The surface we are looking at belongs to the ribosomal silencing factor RsfS from Acidobacteriota. It takes in strands that mix hydrophobic and charged side chains, a helical stretch rich in aromatics and leucines, and neighbouring loops. Over it sat a helical minibinder of 63 residues.

Here is the target: MQLNRKVALVLEAAADKKAEDPVALNLKGIASFTDAFVILGGNQRRQTQAICDAVIERLEQKGERPGHVEGYPLGDWILIDFADLIVHVFTRETRDFYKLEMLWGDAPRMAAEGPGSRRNKGASAARKG

And here is the starting binder: SPEEERKIQNFKKTFAKILRDALGIDVSDEELTPEILRKLIKDPKVPDPLKYFLRQLKKKIKQ

Modelled complex:
């Protein structure tokens, strides 16, 4: 599956579980171990686990299984390794504590359709509609 | 390329800052070496998802 489609499916599954502040980073030419990160927030461990489950299920429906999942039982920081894509699901508190997305602050952003944020582009569509 | 090298150096500086600020682990802004990664993987202050990530990073450097 193409990387941009994997990222889109992850963001869609995360949005279905109301993930907060999604960030998708293109790591090609920056990191040798993967091609993209997706960083997602939840308000507590039950939500991060639900986001993780939704992401895994969505990609499995398309034939993509994770090679590894780390941190699921505690749920404060879950890492899902899809090889060319790594997904991080944090509680809000843990995300603020580590600020992991700052590690790749120079990385180009990939298109991220978070809950509600792209409705403002749809404001033009609503005007047309 | 010079742009890729700059991005790699910014990554190393930011990662050293995160280790210091979040975990109290004082590594310099210097190069993250396989030796430093090996130590971090064994450090009880480092959370398991970060240890897994560091193991993947270390494997790529050893190639």
């Amino acid at each position: 599956m193409q990387l941009n489609r994997k990222v889109a499916l992850v963001l869609e599954a995360a949005a279905d579980k109301k993930a907060e502040d999604p960030v998708a980073l293109n790591l090609k030419g920056i990191a040798s171990f993967t091609d993209a990160f997706v960083i997602l927030g939840g308000n507590q461990r039950r939500q991060t686990q639900a986001i993780c489950d939704a992401v895994i299920e969505r990609l499995e429906q398309k034939g993509e299984r994770p090679g590894h999942v780390e941190g699921y039982p505690l749920g404060d920081w879950i890492l899902i390794d899809f090889a060319d894509l790594i997904v991080h699901v944090f509680t809000r508190e843990t995300r603020d504590f580590y600020k992991l997305e700052m590690l790749w602050g120079d990385a180009p952003r990939m298109a991220a359709e978070g809950p509600g944020s792209r409705r403002n582009k749809g404001a033009s569509a609503a005007r047309k509609g | 390329s010079p742009e890729e090298e700059r991005k790699i150096q910014n990554f190393k500086k930011t990662f050293a800052k995160i280790l210091r600020d979040a975990l109290g682990i004082d590594v310099s802004d210097e190069e993250l070496t396989p030796e430093i990664l090996r130590k971090l993987i064994k450090d009880p202050k480092v959370p398991d998802p970060l240890k897994y990530f560091l193991r993947q990073l270390k494997k790529k450097i050893k190639q």

Every structure and every effect on binding here is a computed guess, presumably a reasonable one, and none was measured. Each design made one change to the best sequence so far, which I'll call the parent sequence.

## Design 1: P49→N

Let's begin in the binder's third helix, where P49 rested against the target's E70 and W77. The predicted interface for P49→N was likely worse than that of the parent sequence, and the change was dropped. This binder could not be placed reliably on the target, so I have no new contacts to describe. Perhaps polar asparagine was a poor substitute for a rigid ring lying against tryptophan.

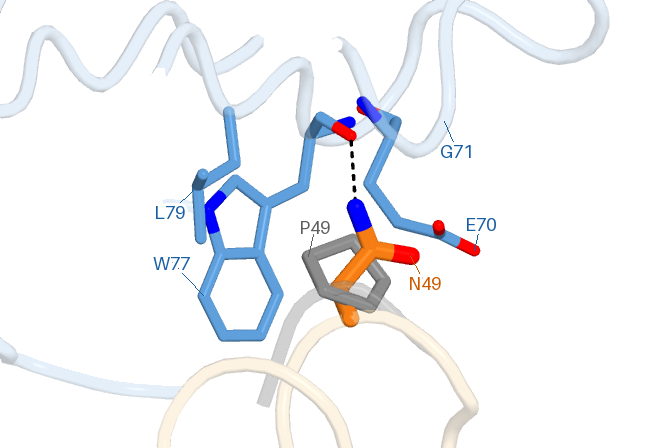
P49→N, with the old side chain in gray, the new one in orange, and the target's E70, G71, W77 and L79 in blue. Each close-up shows one of several predicted models, with close polar atoms joined by dashes; the text counts only contacts that most of the models share.

## Design 2: E4→D

Over in the first helix, the binder's E4 just grazed G29 in a target loop. With E4→D in place, the binder was predicted to roughly match the parent sequence, so E4 stayed. Aspartate kept the charge on a shorter side chain and made no lasting contact, but there had probably been little to lose.

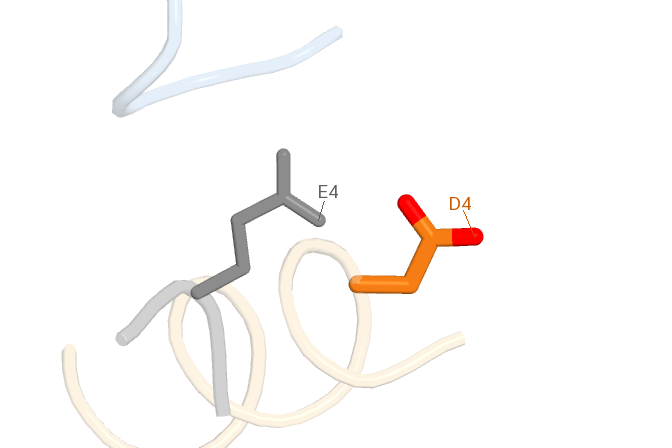
E4→D, with the old binder laid onto the new pose and no target residue near enough to draw.

## Design 3: E4→Q

E4→Q took the charge off that same binder glutamate beside the target's G29. Taken alone, this variant was expected to bind about as tightly as the parent sequence, and it was not kept. Glutamine brushed G29 just as lightly, suggesting that the charge mattered little.

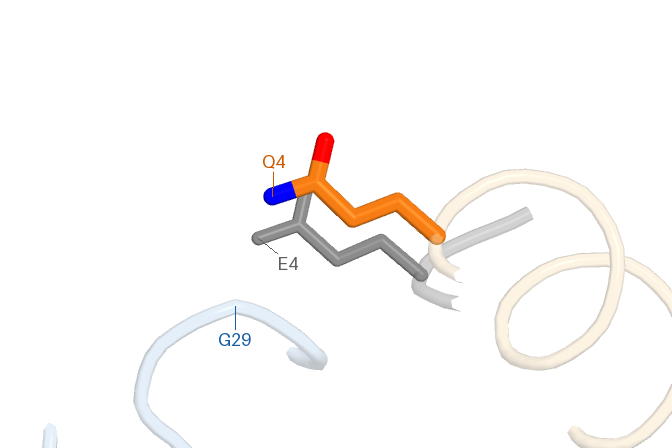
E4→Q beside the target's G29.

## Design 4: E4→L

E4→L put a hydrophobic side chain where the binder's glutamate had skimmed the target's G29. The modelled interface was likely on a par with that of the parent sequence, which stood. Leucine, too, hardly reached G29, and presumably found too little surface to bury itself against.

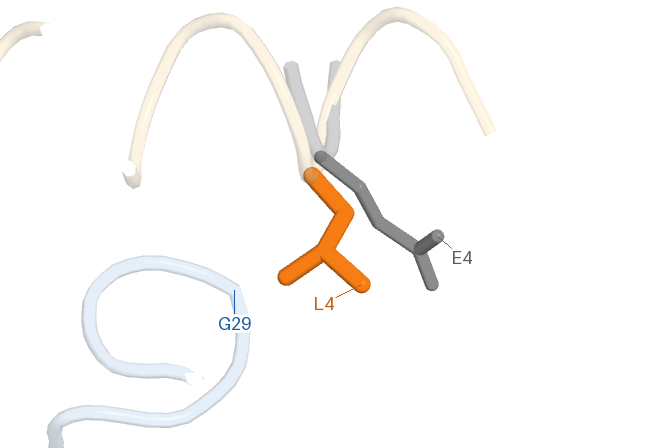
E4→L near the target's G29, with the old binder laid onto the new pose.

## Design 5: E4→S

E4→S traded the binder's glutamate, and its faint touch on the target's G29, for a small polar residue. With serine in place, the binder about equalled the parent sequence in the prediction, and nothing was carried forward. Serine had no consistent contact, as might be expected at the rim of an interface.

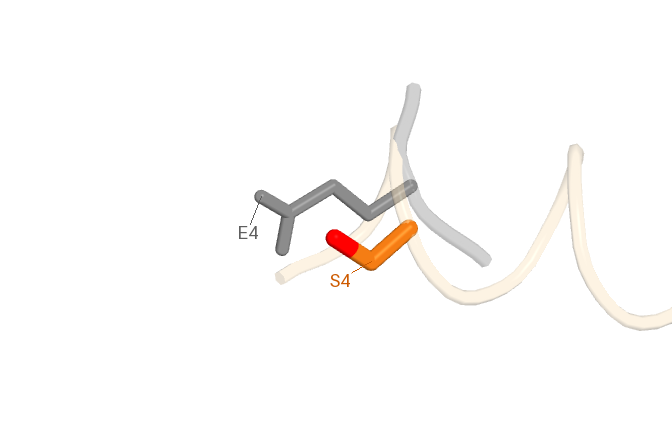
E4→S, with the old binder overlaid on the new pose and no target residue within drawing range.

## Design 6: F53→M

Back in the third helix, the binder's F53 lay against three target aromatics, F33, F37 and W104. Taken alone, the F53→M variant was predicted to bind far more tightly than the parent sequence, and it became the new parent.

Methionine kept the target's F33 but exchanged the other two partners for W77, L79 and H88 on the strands. The first helix's contacts shifted too. The binder's K7 picked up the target's A31 and S32, and its N10 formed a hydrogen bond to the target backbone at I30, while its F11 and F15 lost touch with the target's L103. My inference is that a flexible, unbranched side chain fitted against the strands where a rigid ring could not, letting the whole binder settle differently.

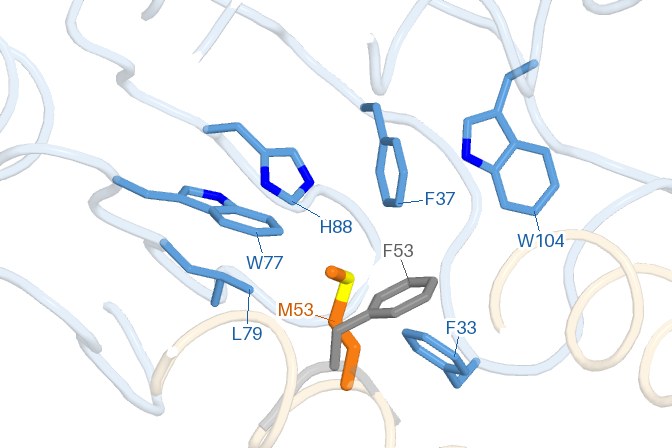
F53→M among the target's F33, F37, W77, L79, H88 and W104.

## Design 7: Q56→R

One turn along, the binder's Q56 leaned on the target's F33. The computed interface for Q56→R was likely about as good as that of the parent sequence, so glutamine remained. Arginine still lay against F33, and added a hydrogen bond to its backbone and a salt bridge to the target's D81. The binder's F11 also gained the target's S32. Possibly the cost of ordering arginine and stripping away its water offset these additions.

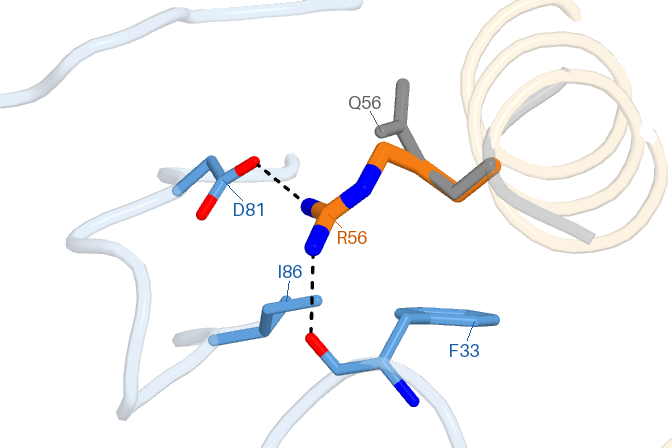
Q56→R with the target's F33, D81 and I86.

## Design 8: M53→A

M53→A cut back the binder methionine that touched the target's F33, W77, L79 and H88. With alanine in place, the binder was predicted to underperform the parent sequence, and methionine was retained. Alanine held no regular contact with the target. So simply removing phenylalanine's bulk was unlikely to explain the earlier gain: this position seemed to need reach as well as flexibility.

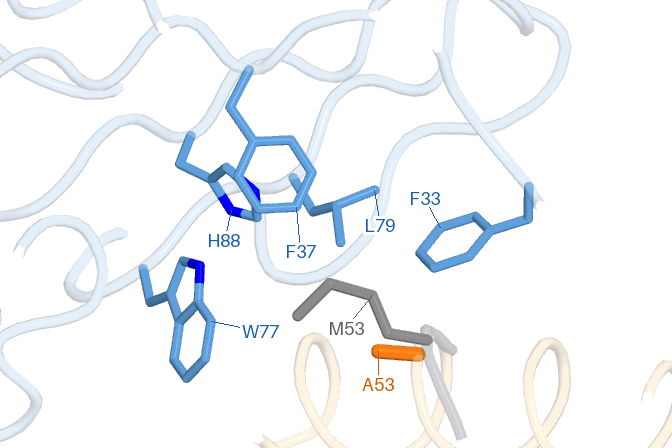
M53→A with the target's F33, F37, W77, L79 and H88.

## Design 9: T14→A

In the first helix, the binder's T14 sat against the target's L103 and W104. On its own, T14→A was expected to give tighter binding than the parent sequence, and it was carried forward. Alanine touched the same residues, so the contacts don't explain the gain. It may have helped that alanine favors a helix more than threonine does and brings no hydroxyl to a hydrophobic patch.

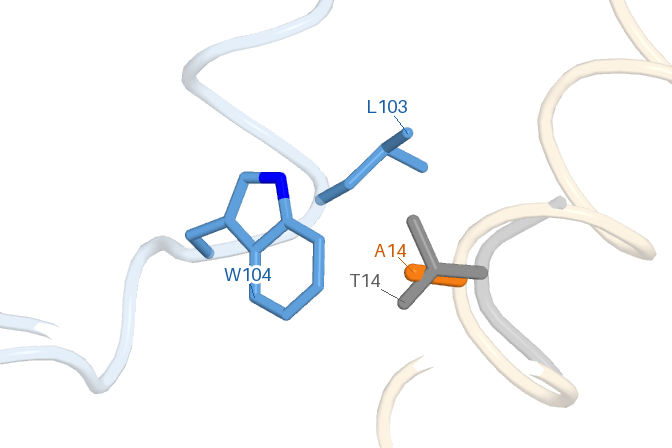
T14→A against the target's L103 and W104.

## Design 10: L23→F

Further down that helix, the binder's L23 met Y98 in the target's helical stretch. The predicted interface for L23→F was likely poorer than that of the parent sequence, so leucine stayed. Phenylalanine still met Y98 and found no new partner. The contacts leave the loss unexplained, though the larger ring may have fitted awkwardly.

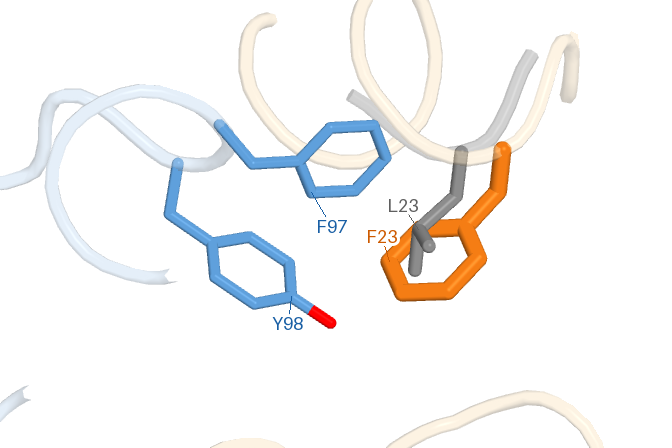
L23→F beside the target's F97 and Y98.

## Design 11: F11→D

The binder's F11, also in the first helix, pressed against the target's loop residues A31, S32, F33 and W104. With F11→D in place, the binder was predicted to outperform the parent sequence, and this change joined F53→M and T14→A.

Aspartate stayed against the target's A31 and F33, and formed hydrogen bonds to S32, through both backbone and side chain, and to W104. The binder's F15 also gained contact with that tryptophan. Notice that a backbone amide, a serine hydroxyl and an indole NH can all donate hydrogen bonds. A carboxylate probably satisfied groups that phenylalanine had merely covered.

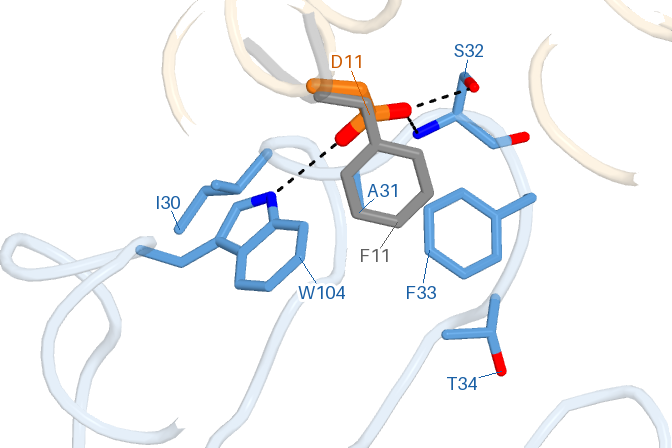
F11→D among the target's I30, A31, S32, F33, T34 and W104.

## Design 12: E4→T

In this parent, the binder's E4 made a glancing contact with the target's S32. Taken alone, the E4→T variant was modelled as binding about as tightly as the parent sequence, and it was set aside. Threonine made no persistent contact, again suggesting a position that contributed little.

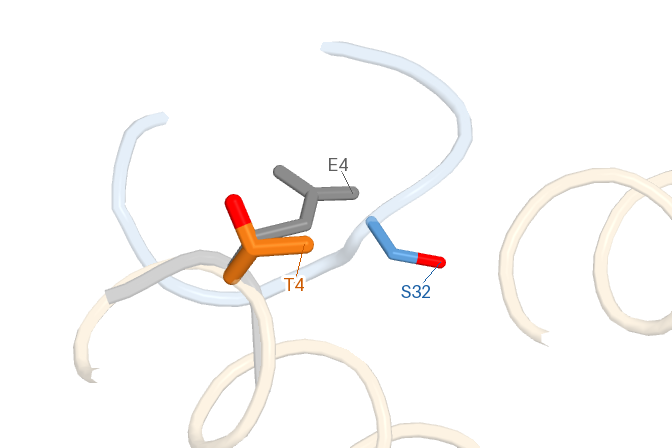
E4→T near the target's S32.

## Design 13: Y52→H

On the third helix, the binder's Y52 lay across the target's H68, L79 and D81, with a hydrogen bond to D81. The computed interface for Y52→H was likely level with that of the parent sequence, which kept its tyrosine. Histidine preserved those interactions and added the target's E70, while the binder's P49 gained the target's G71. Either polar ring could apparently do the job.

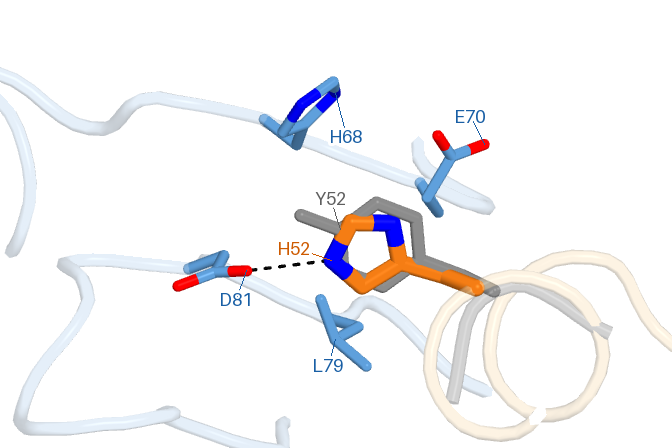
Y52→H with the target's H68, E70, L79 and D81.

## Design 14: D48→H

At the start of that helix, the binder's D48 touched the target's E70, putting two negative charges close together. With D48→H in place, the binder was predicted to perform much like the parent sequence, and the change was not adopted. Histidine kept the contact without the like charge. Perhaps water had already screened most of the repulsion.

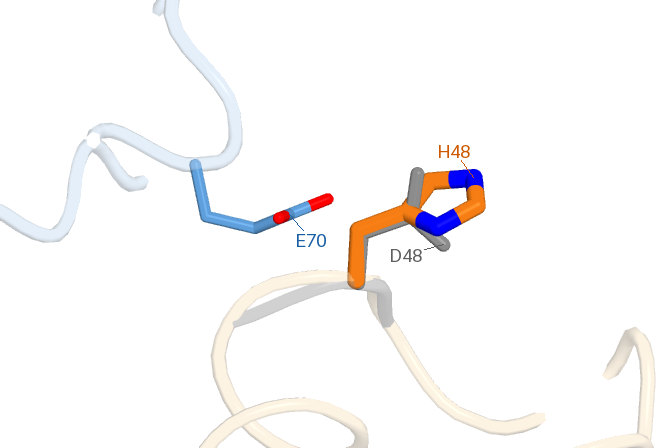
D48→H beside the target's E70.

## Design 15: I18→M

The binder's I18, in the first helix, nestled against the target's Y98 and L103. By itself, I18→M was expected to leave binding about as tight as in the parent sequence, so isoleucine stayed. Methionine held both partners and also reached the target's W77 and L100. The extra contact may only have repaid the cost of pinning down a more mobile side chain.

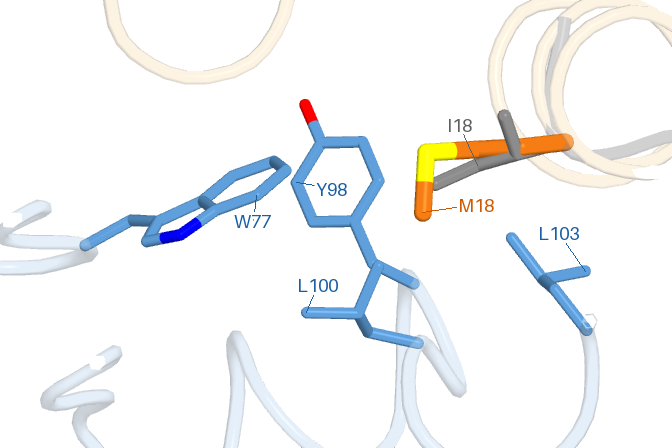
I18→M among the target's W77, Y98, L100 and L103.

## Design 16: Q56→R

Q56→R came up again, now in a binder carrying A14 and D11, whose glutamine still rested on the target's F33. The predicted interface was likely comparable to that of the parent sequence, which was retained. Arginine once more touched F33, hydrogen-bonded to its backbone and paired with the target's D81. In both backgrounds, those bonds seemed to bring no net benefit.

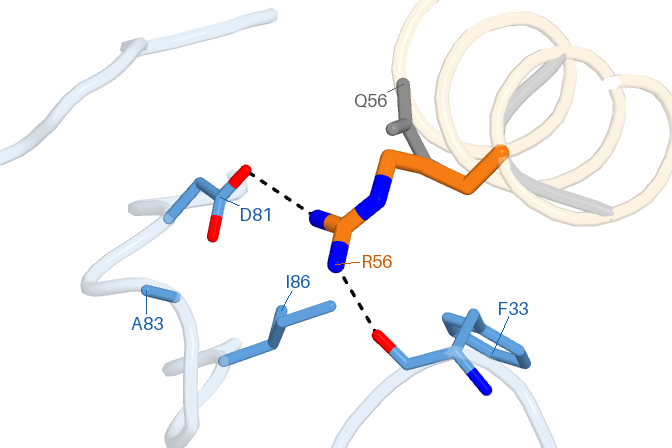
Q56→R with the target's F33, D81, A83 and I86.

## What this target wants from a binder

The best of the series was design 11, carrying F53→M, T14→A and F11→D. It was predicted to be far better than the start, and its interface was modelled with confidence.

Here is its sequence: SPEEERKIQNDKKAFAKILRDALGIDVSDEELTPEILRKLIKDPKVPDPLKYMLRQLKKKIKQ

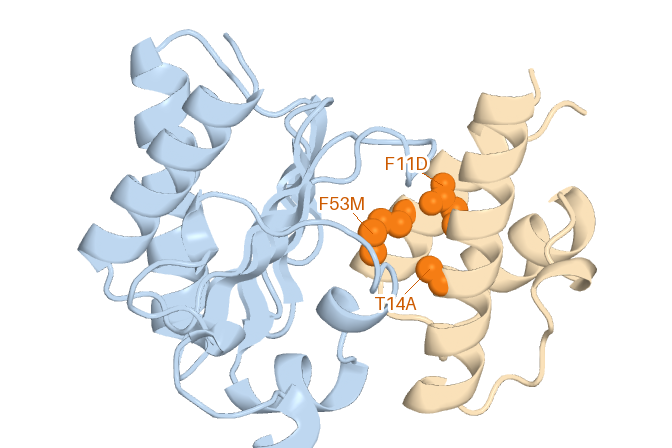
The whole final complex, with the target in pale blue, the binder in pale orange, and the changed side chains D11, A14 and M53 as orange spheres.

So what did the predictions favor? On the binder's third helix, they favored a long, flexible hydrophobic side chain at 53, reaching the target's F33, W77, L79 and H88. Nearby, they preferred proline to asparagine at binder position 49, and accepted tyrosine or histidine at 52, bonded to the target's D81.

On the first helix, they favored aspartate at 11, accepting hydrogen bonds from the target's S32 and W104, and a small alanine at 14, against the target's L103 and W104. Facing the target's Y98, they took isoleucine or methionine at binder position 18 and preferred leucine at 23.

They argued against phenylalanine at binder positions 11, 23 and 53, however aromatic the opposing surface, and against shrinking 53 to alanine. The changes tried at 4, 48 and 56 made little difference, even when they removed a like charge or added a salt bridge. On this surface, the predictions favored hydrophobic side chains of fitting size and shape, together with a polar partner for the target's loops.